The surface covered by this antibody Fv lies mostly along a helical stretch of DivK, a polar-differentiation response regulator from Chloroflexota. Alanine, isoleucine and methionine side chains sit there among polar and charged ones, and nearby strand and loop residues add further hydrophobic surface and an arginine.

Target sequence: MILDKKRIFYFEDDPRNRAIAQMILEHSGAVFGFDRWGSANGIMRLLGFAPIDMILLDLMYPNNVTGYDILRMIKAEPALAGIPVVAVSAADAASEIPKARAAGFSGYIAKPIDMRLFPKQLAEILNHQQVWHGR

Starting Fv: VH: EVQLVQSGAEVKKPGSSVKVSCKASGGTLSSYALSWVRQAPGQGLEWMGGIYPRDEFTNYAQKFQGRVTITADESTSTAYMELSSLRSEDTAVYYCARLSRGPSIGALGSWGQGTLVTVSS VL: NFMLTQPHSVSESPGKTVTISCTRSSGSIDSDFLYWYQQRPGSAPTTVIYRGDKRPSGVPDRFSGSIDSSSNSASLTISGLKTEDEADYYCQSIDFINFYFVFGGGTKLTVL

Predicted complex (target, then binder):
Amino acid sequence: MILDKKRIFYFEDDPRNRAIAQMILEHSGAVFGFDRWGSANGIMRLLGFAPIDMILLDLMYPNNVTGYDILRMIKAEPALAGIPVVAVSAADAASEIPKARAAGFSGYIAKPIDMRLFPKQLAEILNHQQVWHGR
Amino acid sequence: EVQLVQSGAEVKKPGSSVKVSCKASGGTLSSYALSWVRQAPGQGLEWMGGIYPRDEFTNYAQKFQGRVTITADESTSTAYMELSSLRSEDTAVYYCARLSRGPSIGALGSWGQGTLVTVSS
Amino acid sequence: NFMLTQPHSVSESPGKTVTISCTRSSGSIDSDFLYWYQQRPGSAPTTVIYRGDKRPSGVPDRFSGSIDSSSNSASLTISGLKTEDEADYYCQSIDFINFYFVFGGGTKLTVL
């Protein structure tokens, strides 16, 4: 299994997207964690899931919070700062990928998630390969 | 090892509703998922919908959207499927089925015994 | 949405081999999300193959699954047929666009 025992946490407010990601990633052997983003509890939820191999972020959240805001919070936490953070977004990839790359995301994957490609994309990012997928 | 035990057979009139229960025996319902699948006499298996309590997600097949409601009560380890506006073609055996965990996720690994619902005037 | 098409019935003699096909109508068939169920009369279905070719514990090794990408189909093969194998067999997959579970129409296996 391509993601065997990899511990992956996904912040996603859409319950369908969480269920799909869970099925795809657990099928590939990952240990899957998820939550909605909540400003008071988000970092503590990540720390409670440790050790973490990868964090997945949507770029848009309620109350004008963005995945860029969350990335900054993650990078500010010493226990989390080294973890690759991957954007998973429905935003326009042509305009968003340059911003995500400059902000320090470790990769970008456009929604909707492709069930066959998604585990491979994450495995490549874990192996320090460049994955900036607009389609 | 979880066993799924369903409520007993029912006879219903057209236009009424039925609510079938599915209780996990010897454990709690998994947070991964439970599906409802029906089978009309002499016919194949038909997926009706599923509930994913951990993800707070419930999904219905398009054919049943608007007539089916699937719920779960974690405190009693019991899921429910309610089908409204019953018609004679809703006569079927109704199964609950639990999704397998981990790498086998997506398989319906545990099935209830089935509940016959007969719709006749 | 896609459909999974199975033959309505197949028959074969004890000791022989039978193959049941499951053809996907659109999009590529994927062994990672392809399952087979056996249903004996009056009973709930049970899983005989998962992930296209894997057997759950307790399923005899004479049950095997395969994928043929060129025909966009899966196959369930039962060798050394026994009278107890007489049942209905269903393939199942998942539509990840709508997150629907999709069953094939079912195949009645008769062991003569």

All structures and outcomes here are computed predictions, and none comes from an assay. The prefixes H: and L: mark the binder's heavy and light chains, target residues have no prefix, and numbering runs sequentially along each chain. Each step modifies the current lead, initially the starting Fv, and is compared with it.

The first substitution, H:Y32F in CDR-H1, is expected to make little difference. The tyrosine rests against Gln22 and Glu26, whereas phenylalanine, lacking the hydroxyl, makes no lasting contact. Those contacts apparently contribute little, and the lead is unchanged.

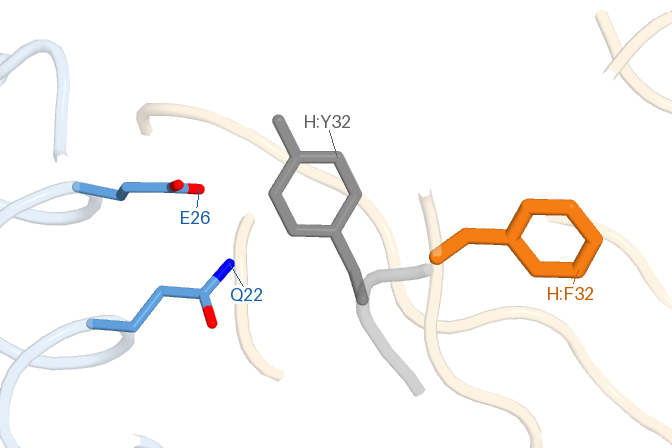
H:Y32F beside Gln22 and Glu26, with the old side chain gray, the new one orange and target residues blue. Only one of the repeated predictions is pictured each time, with dashes for its possible hydrogen bonds; the text follows the consensus of the predictions, so the two can differ.

H:G102K in CDR-H3 is expected to neither help nor hurt. The glycine only grazes Glu26 and His27, and lysine finds no steady partner despite the nearby acid. Contacts with Met1, His27 and Phe34 slip elsewhere, and glycine is kept.

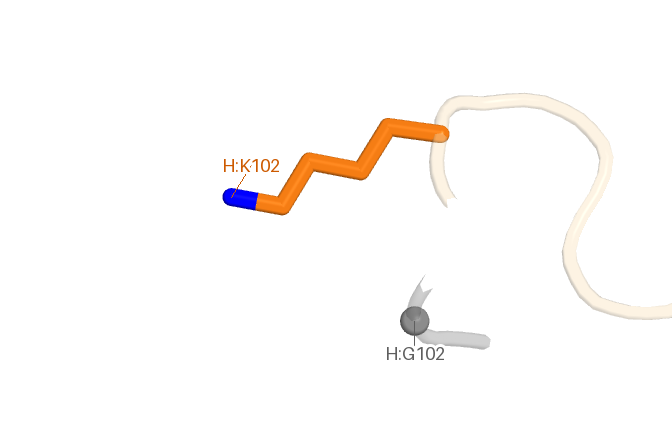
H:G102K, with the old binder laid onto the new pose.

With H:Y32H, no real change is expected. Like phenylalanine, histidine gives up Gln22 and Glu26, again suggesting that they matter little to this position. Tyrosine stays.

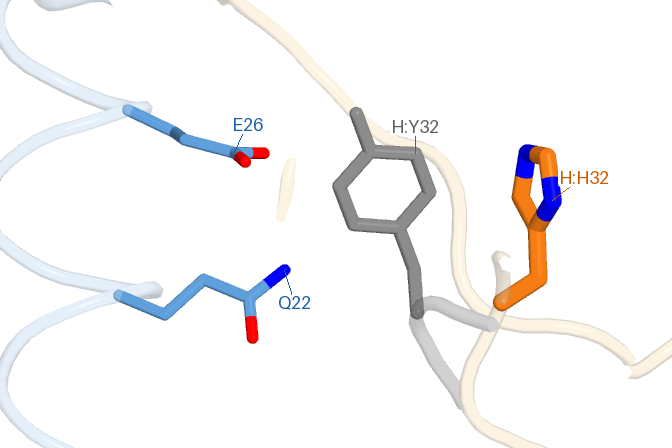
H:Y32H beside Gln22 and Glu26.

Together, H:D55S, L:I94L and L:I97T are expected to hurt and are discarded. In the lead, H:Asp55 of CDR-H2 lies against Arg18, Ala19 and Phe34, with a backbone hydrogen bond to Arg18. In CDR-L3, L:Ile94 meets Met23 and L:Ile97 brushes Arg16. The variant cannot be placed reliably, so the cause is unresolved.

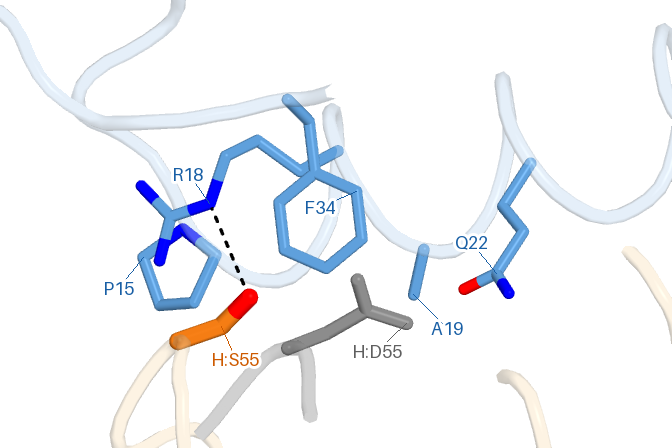
H:D55S near Arg18, Ala19 and Phe34.

L:D30E in CDR-L1 is expected to be neutral. Both acids touch Met115 and form a salt bridge with Arg116, so the charge pair seems to tolerate an extra methylene. The backbone hydrogen bond from L:Asn98 to Arg16 disappears, and the lead retains aspartate.

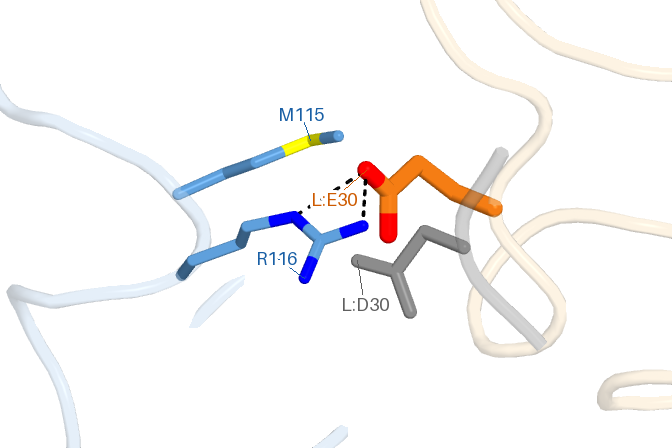
L:D30E with Met115 and Arg116.

L:I94Y is expected to hurt badly and is dropped. Isoleucine sits against Met23, while the tyrosine variant has no dependable binding arrangement. A large ring with a polar tip may simply not fit the space that a compact aliphatic side chain occupies.

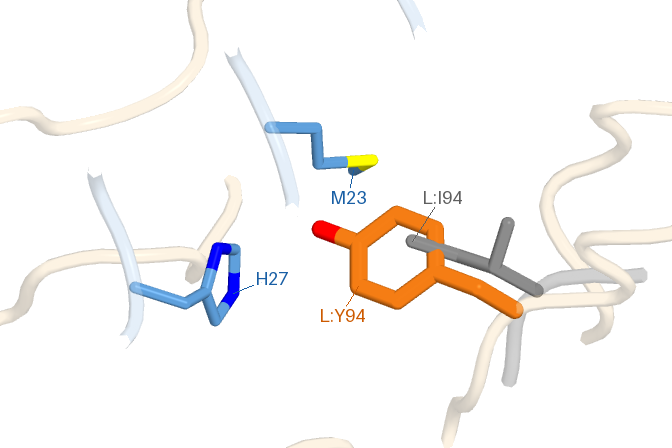
L:I94Y near Met23 and His27.

The next step combines H:Y32R, H:F57E and L:N98P and is expected to hurt severely. In the lead, which stands, H:Phe57 of CDR-H2 covers Pro15, Arg16 and Ala19, and the L:Asn98 backbone bonds to Arg16. Glutamate would put charge against partly nonpolar surface, proline could distort CDR-L3, and arginine adds a charge near Glu26. Without a trustworthy pose, their effects cannot be separated.

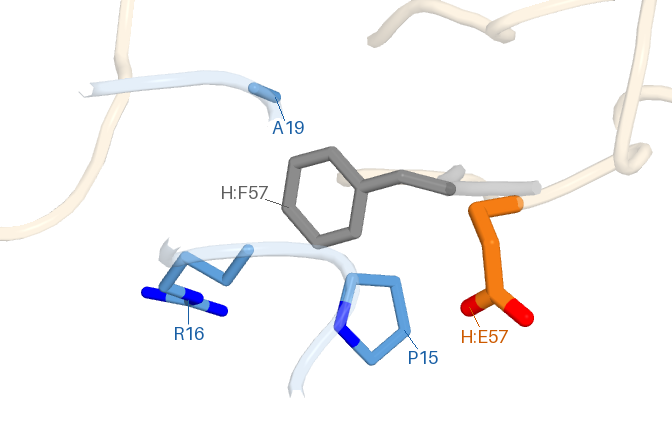
H:F57E near Pro15, Arg16 and Ala19, with the variant laid onto the earlier pose.

H:D55F, H:G102K and L:R51T, taken together, are also expected to hurt greatly and are set aside. L:Arg51 in CDR-L2 leans on His27 and hydrogen-bonds to both its side chain and its backbone, a reach that threonine probably lacks. That is a plausible cause, but the variant's placement is uncertain and the other substitutions may contribute.

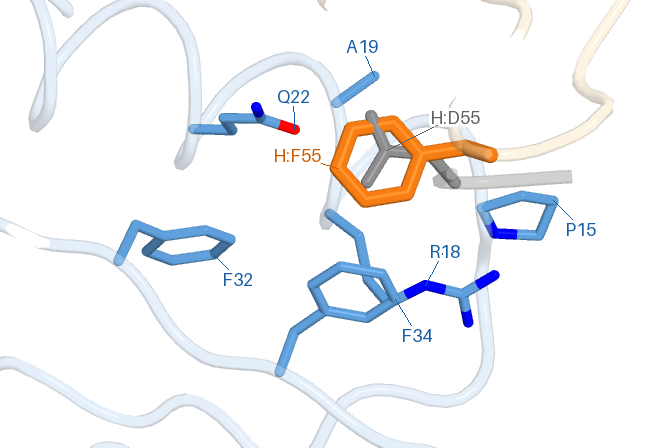
H:D55F among Arg18, Ala19, Gln22 and Phe34.

Little net effect is expected from L:F33Q in CDR-L1. The ring contacts Met23, His27 and Met115, while glutamine merely skims Met115, and some packing on Ala19, Ile20 and Phe34 goes too. New heavy-chain interactions may compensate: hydrogen bonds to the backbones of Phe32 and Phe34, and a salt bridge to Arg36. The lead keeps phenylalanine.

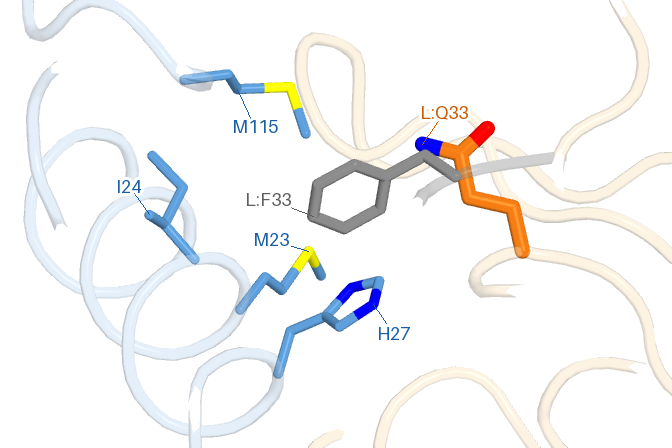
L:F33Q with Met23, Ile24, His27 and Met115.

H:D55Y is expected to help, and the variant becomes the current lead. Tyrosine loses the backbone hydrogen bond to Arg18 but still lies against Arg18, Ala19 and Phe34, extends to Pro15 and Gln22, and hydrogen-bonds to Gln22. A broad ring with a hydroxyl seems well matched to this mixed patch. Nearby, H:Tyr52 engages Gln22 and Met23, although H:Phe57, L:Asn98 and L:Phe99 give up contact with Pro15, Arg16 and Ala19, respectively.

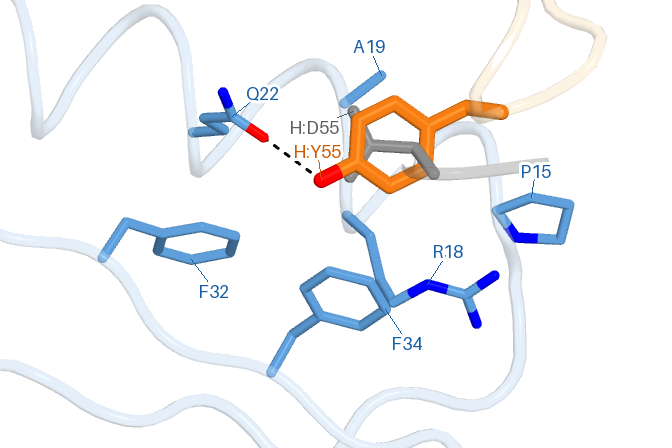
H:D55Y among Pro15, Arg18, Ala19, Gln22 and Phe34.

Combining H:P103E, H:S104P and L:F99L is expected to hurt a great deal, so the lead holds. H:Pro103 touches Met1, H:Ser104 has no regular partner, and L:Phe99 in CDR-L3 rests on Met23. Shifting the proline could reshape CDR-H3, and leucine could cover the methionine less well, but no reliable structure distinguishes these ideas.

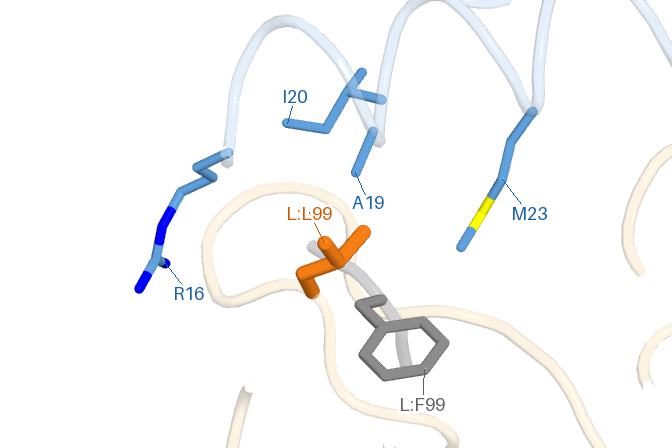
L:F99L near Arg16, Ala19, Ile20 and Met23.

The set H:P103D, L:F33L and L:I97F is expected to hurt sharply and is not adopted. Besides the proline at Met1, it replaces L:Phe33, now against His27, Met115 and Arg116, and L:Ile97, which now meets Ile113 and Met115 and makes a backbone hydrogen bond to Arg16. Reshaping both neighbours of Met115 may spoil the fit, though the variant's pose is too uncertain to tell.

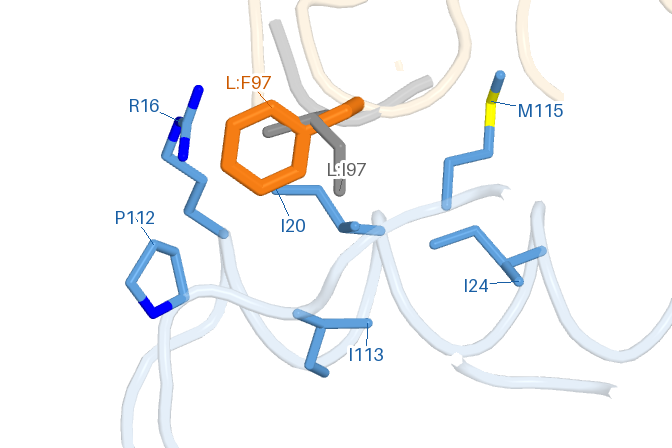
L:I97F near Arg16, Ile113 and Met115.

H:P103E, L:K54E and L:Y100I are jointly expected to help, and all three pass into the current lead. None of the new side chains holds a target contact, and of the old ones only the proline did, with Met1. Elsewhere H:Phe57 gains Met23, while L:Asp32 stops packing against His27 and L:Ile97 loses its bond to Arg16. These contacts do not clearly explain the gain, and no single substitution can be credited.

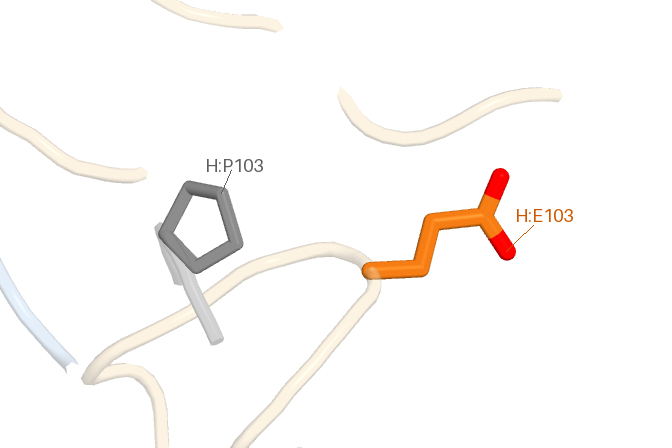
H:P103E, with the old binder laid onto the new pose.

On its own, L:I97S is expected to hurt. Serine hydrogen-bonds to the Ile113 backbone but surrenders isoleucine's packing against Ile113 and Met115, and H:Phe57 leaves Met23. Hydrophobic coverage appears to be worth more here than the new polar bond, so isoleucine remains.

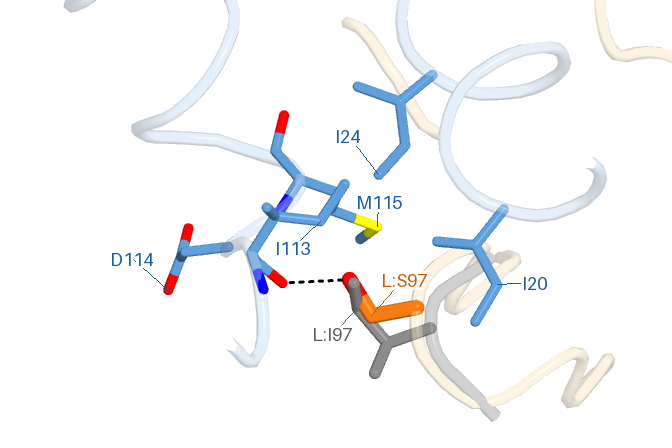
L:I97S beside Ile113, Asp114 and Met115.

A step with H:R101I, H:I105P and L:F99L is expected to hurt heavily and is rejected. In the lead's CDR-H3, H:Arg101 forms a salt bridge with Glu26 and H:Ile105 lies on His27. The substitutions remove that positive charge, constrain the loop and take a ring away from Met23. Any of these might explain why no convincing pose emerges.

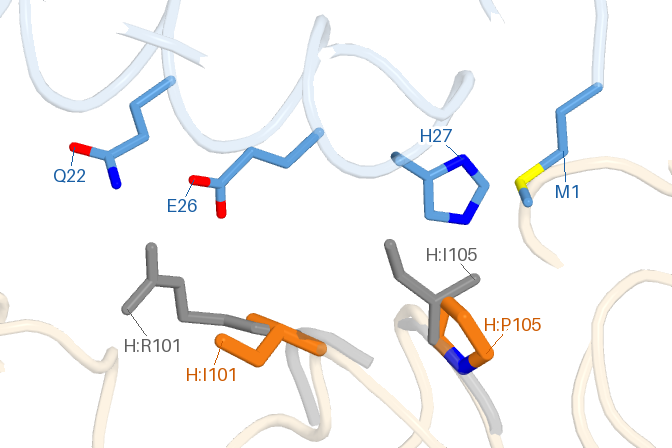
H:I105P and H:R101I near Met1, Gln22, Glu26 and His27, with the variant laid onto the earlier pose.

When H:R101I and L:F99L come with L:I94H, they are again expected to hurt badly, and the lead is retained. The partner for Glu26 and the ring on Met23 are removed, and a polar ring replaces an isoleucine that now only brushes Met115. The complex cannot be modelled with confidence. The recurring substitutions are suspects, but neither is tested alone.

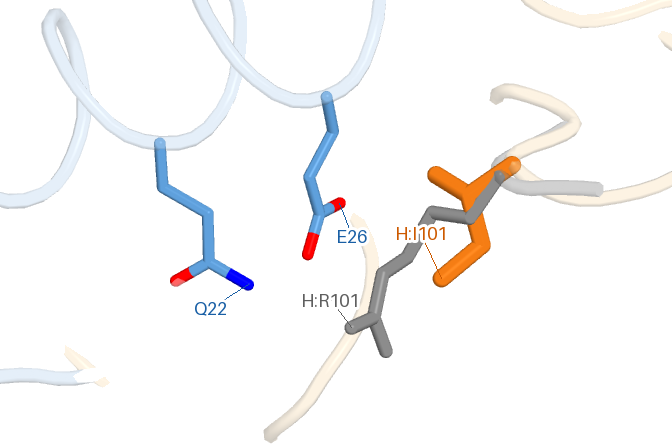
H:R101I beside Gln22 and Glu26.

The best design overall carries H:D55Y, H:P103E, L:K54E and L:Y100I. It is predicted to bind far better than the starting Fv, with moderate confidence in the modelled interface.

Final Fv: VH: EVQLVQSGAEVKKPGSSVKVSCKASGGTLSSYALSWVRQAPGQGLEWMGGIYPRYEFTNYAQKFQGRVTITADESTSTAYMELSSLRSEDTAVYYCARLSRGESIGALGSWGQGTLVTVSS VL: NFMLTQPHSVSESPGKTVTISCTRSSGSIDSDFLYWYQQRPGSAPTTVIYRGDERPSGVPDRFSGSIDSSSNSASLTISGLKTEDEADYYCQSIDFINFIFVFGGGTKLTVL

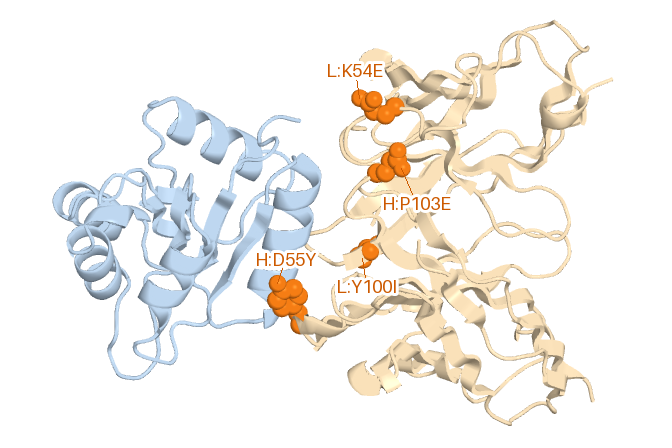
The final complex, with the target pale blue, the binder pale orange and side chains that differ from the start as orange spheres.

Against this target, the predictions favor aromatic cover for the helix, with polar groups placed to meet its polar residues. H:Tyr55, the only gain isolated to one substitution, spans Pro15, Ala19 and Phe34 and joins H:Tyr52 in hydrogen-bonding to Gln22. H:Phe57, L:Phe96 and L:Phe99 gather around Met23, and hydrophobic L:Ile97 is preferred to serine against Ile113 and Met115. The modelled polar anchors are H:Arg101 at Glu26, L:Arg51 at His27 and an acid at L:30 for Arg116, although the two arginines are changed only in combinations.

The predictions show some latitude at H:32, H:102 and L:33 when each is changed alone. They argue against a bulky tyrosine at L:94 and a small polar residue at L:97 and, more tentatively, against combinations that remove the anchoring arginines or the rings at H:57 and L:99.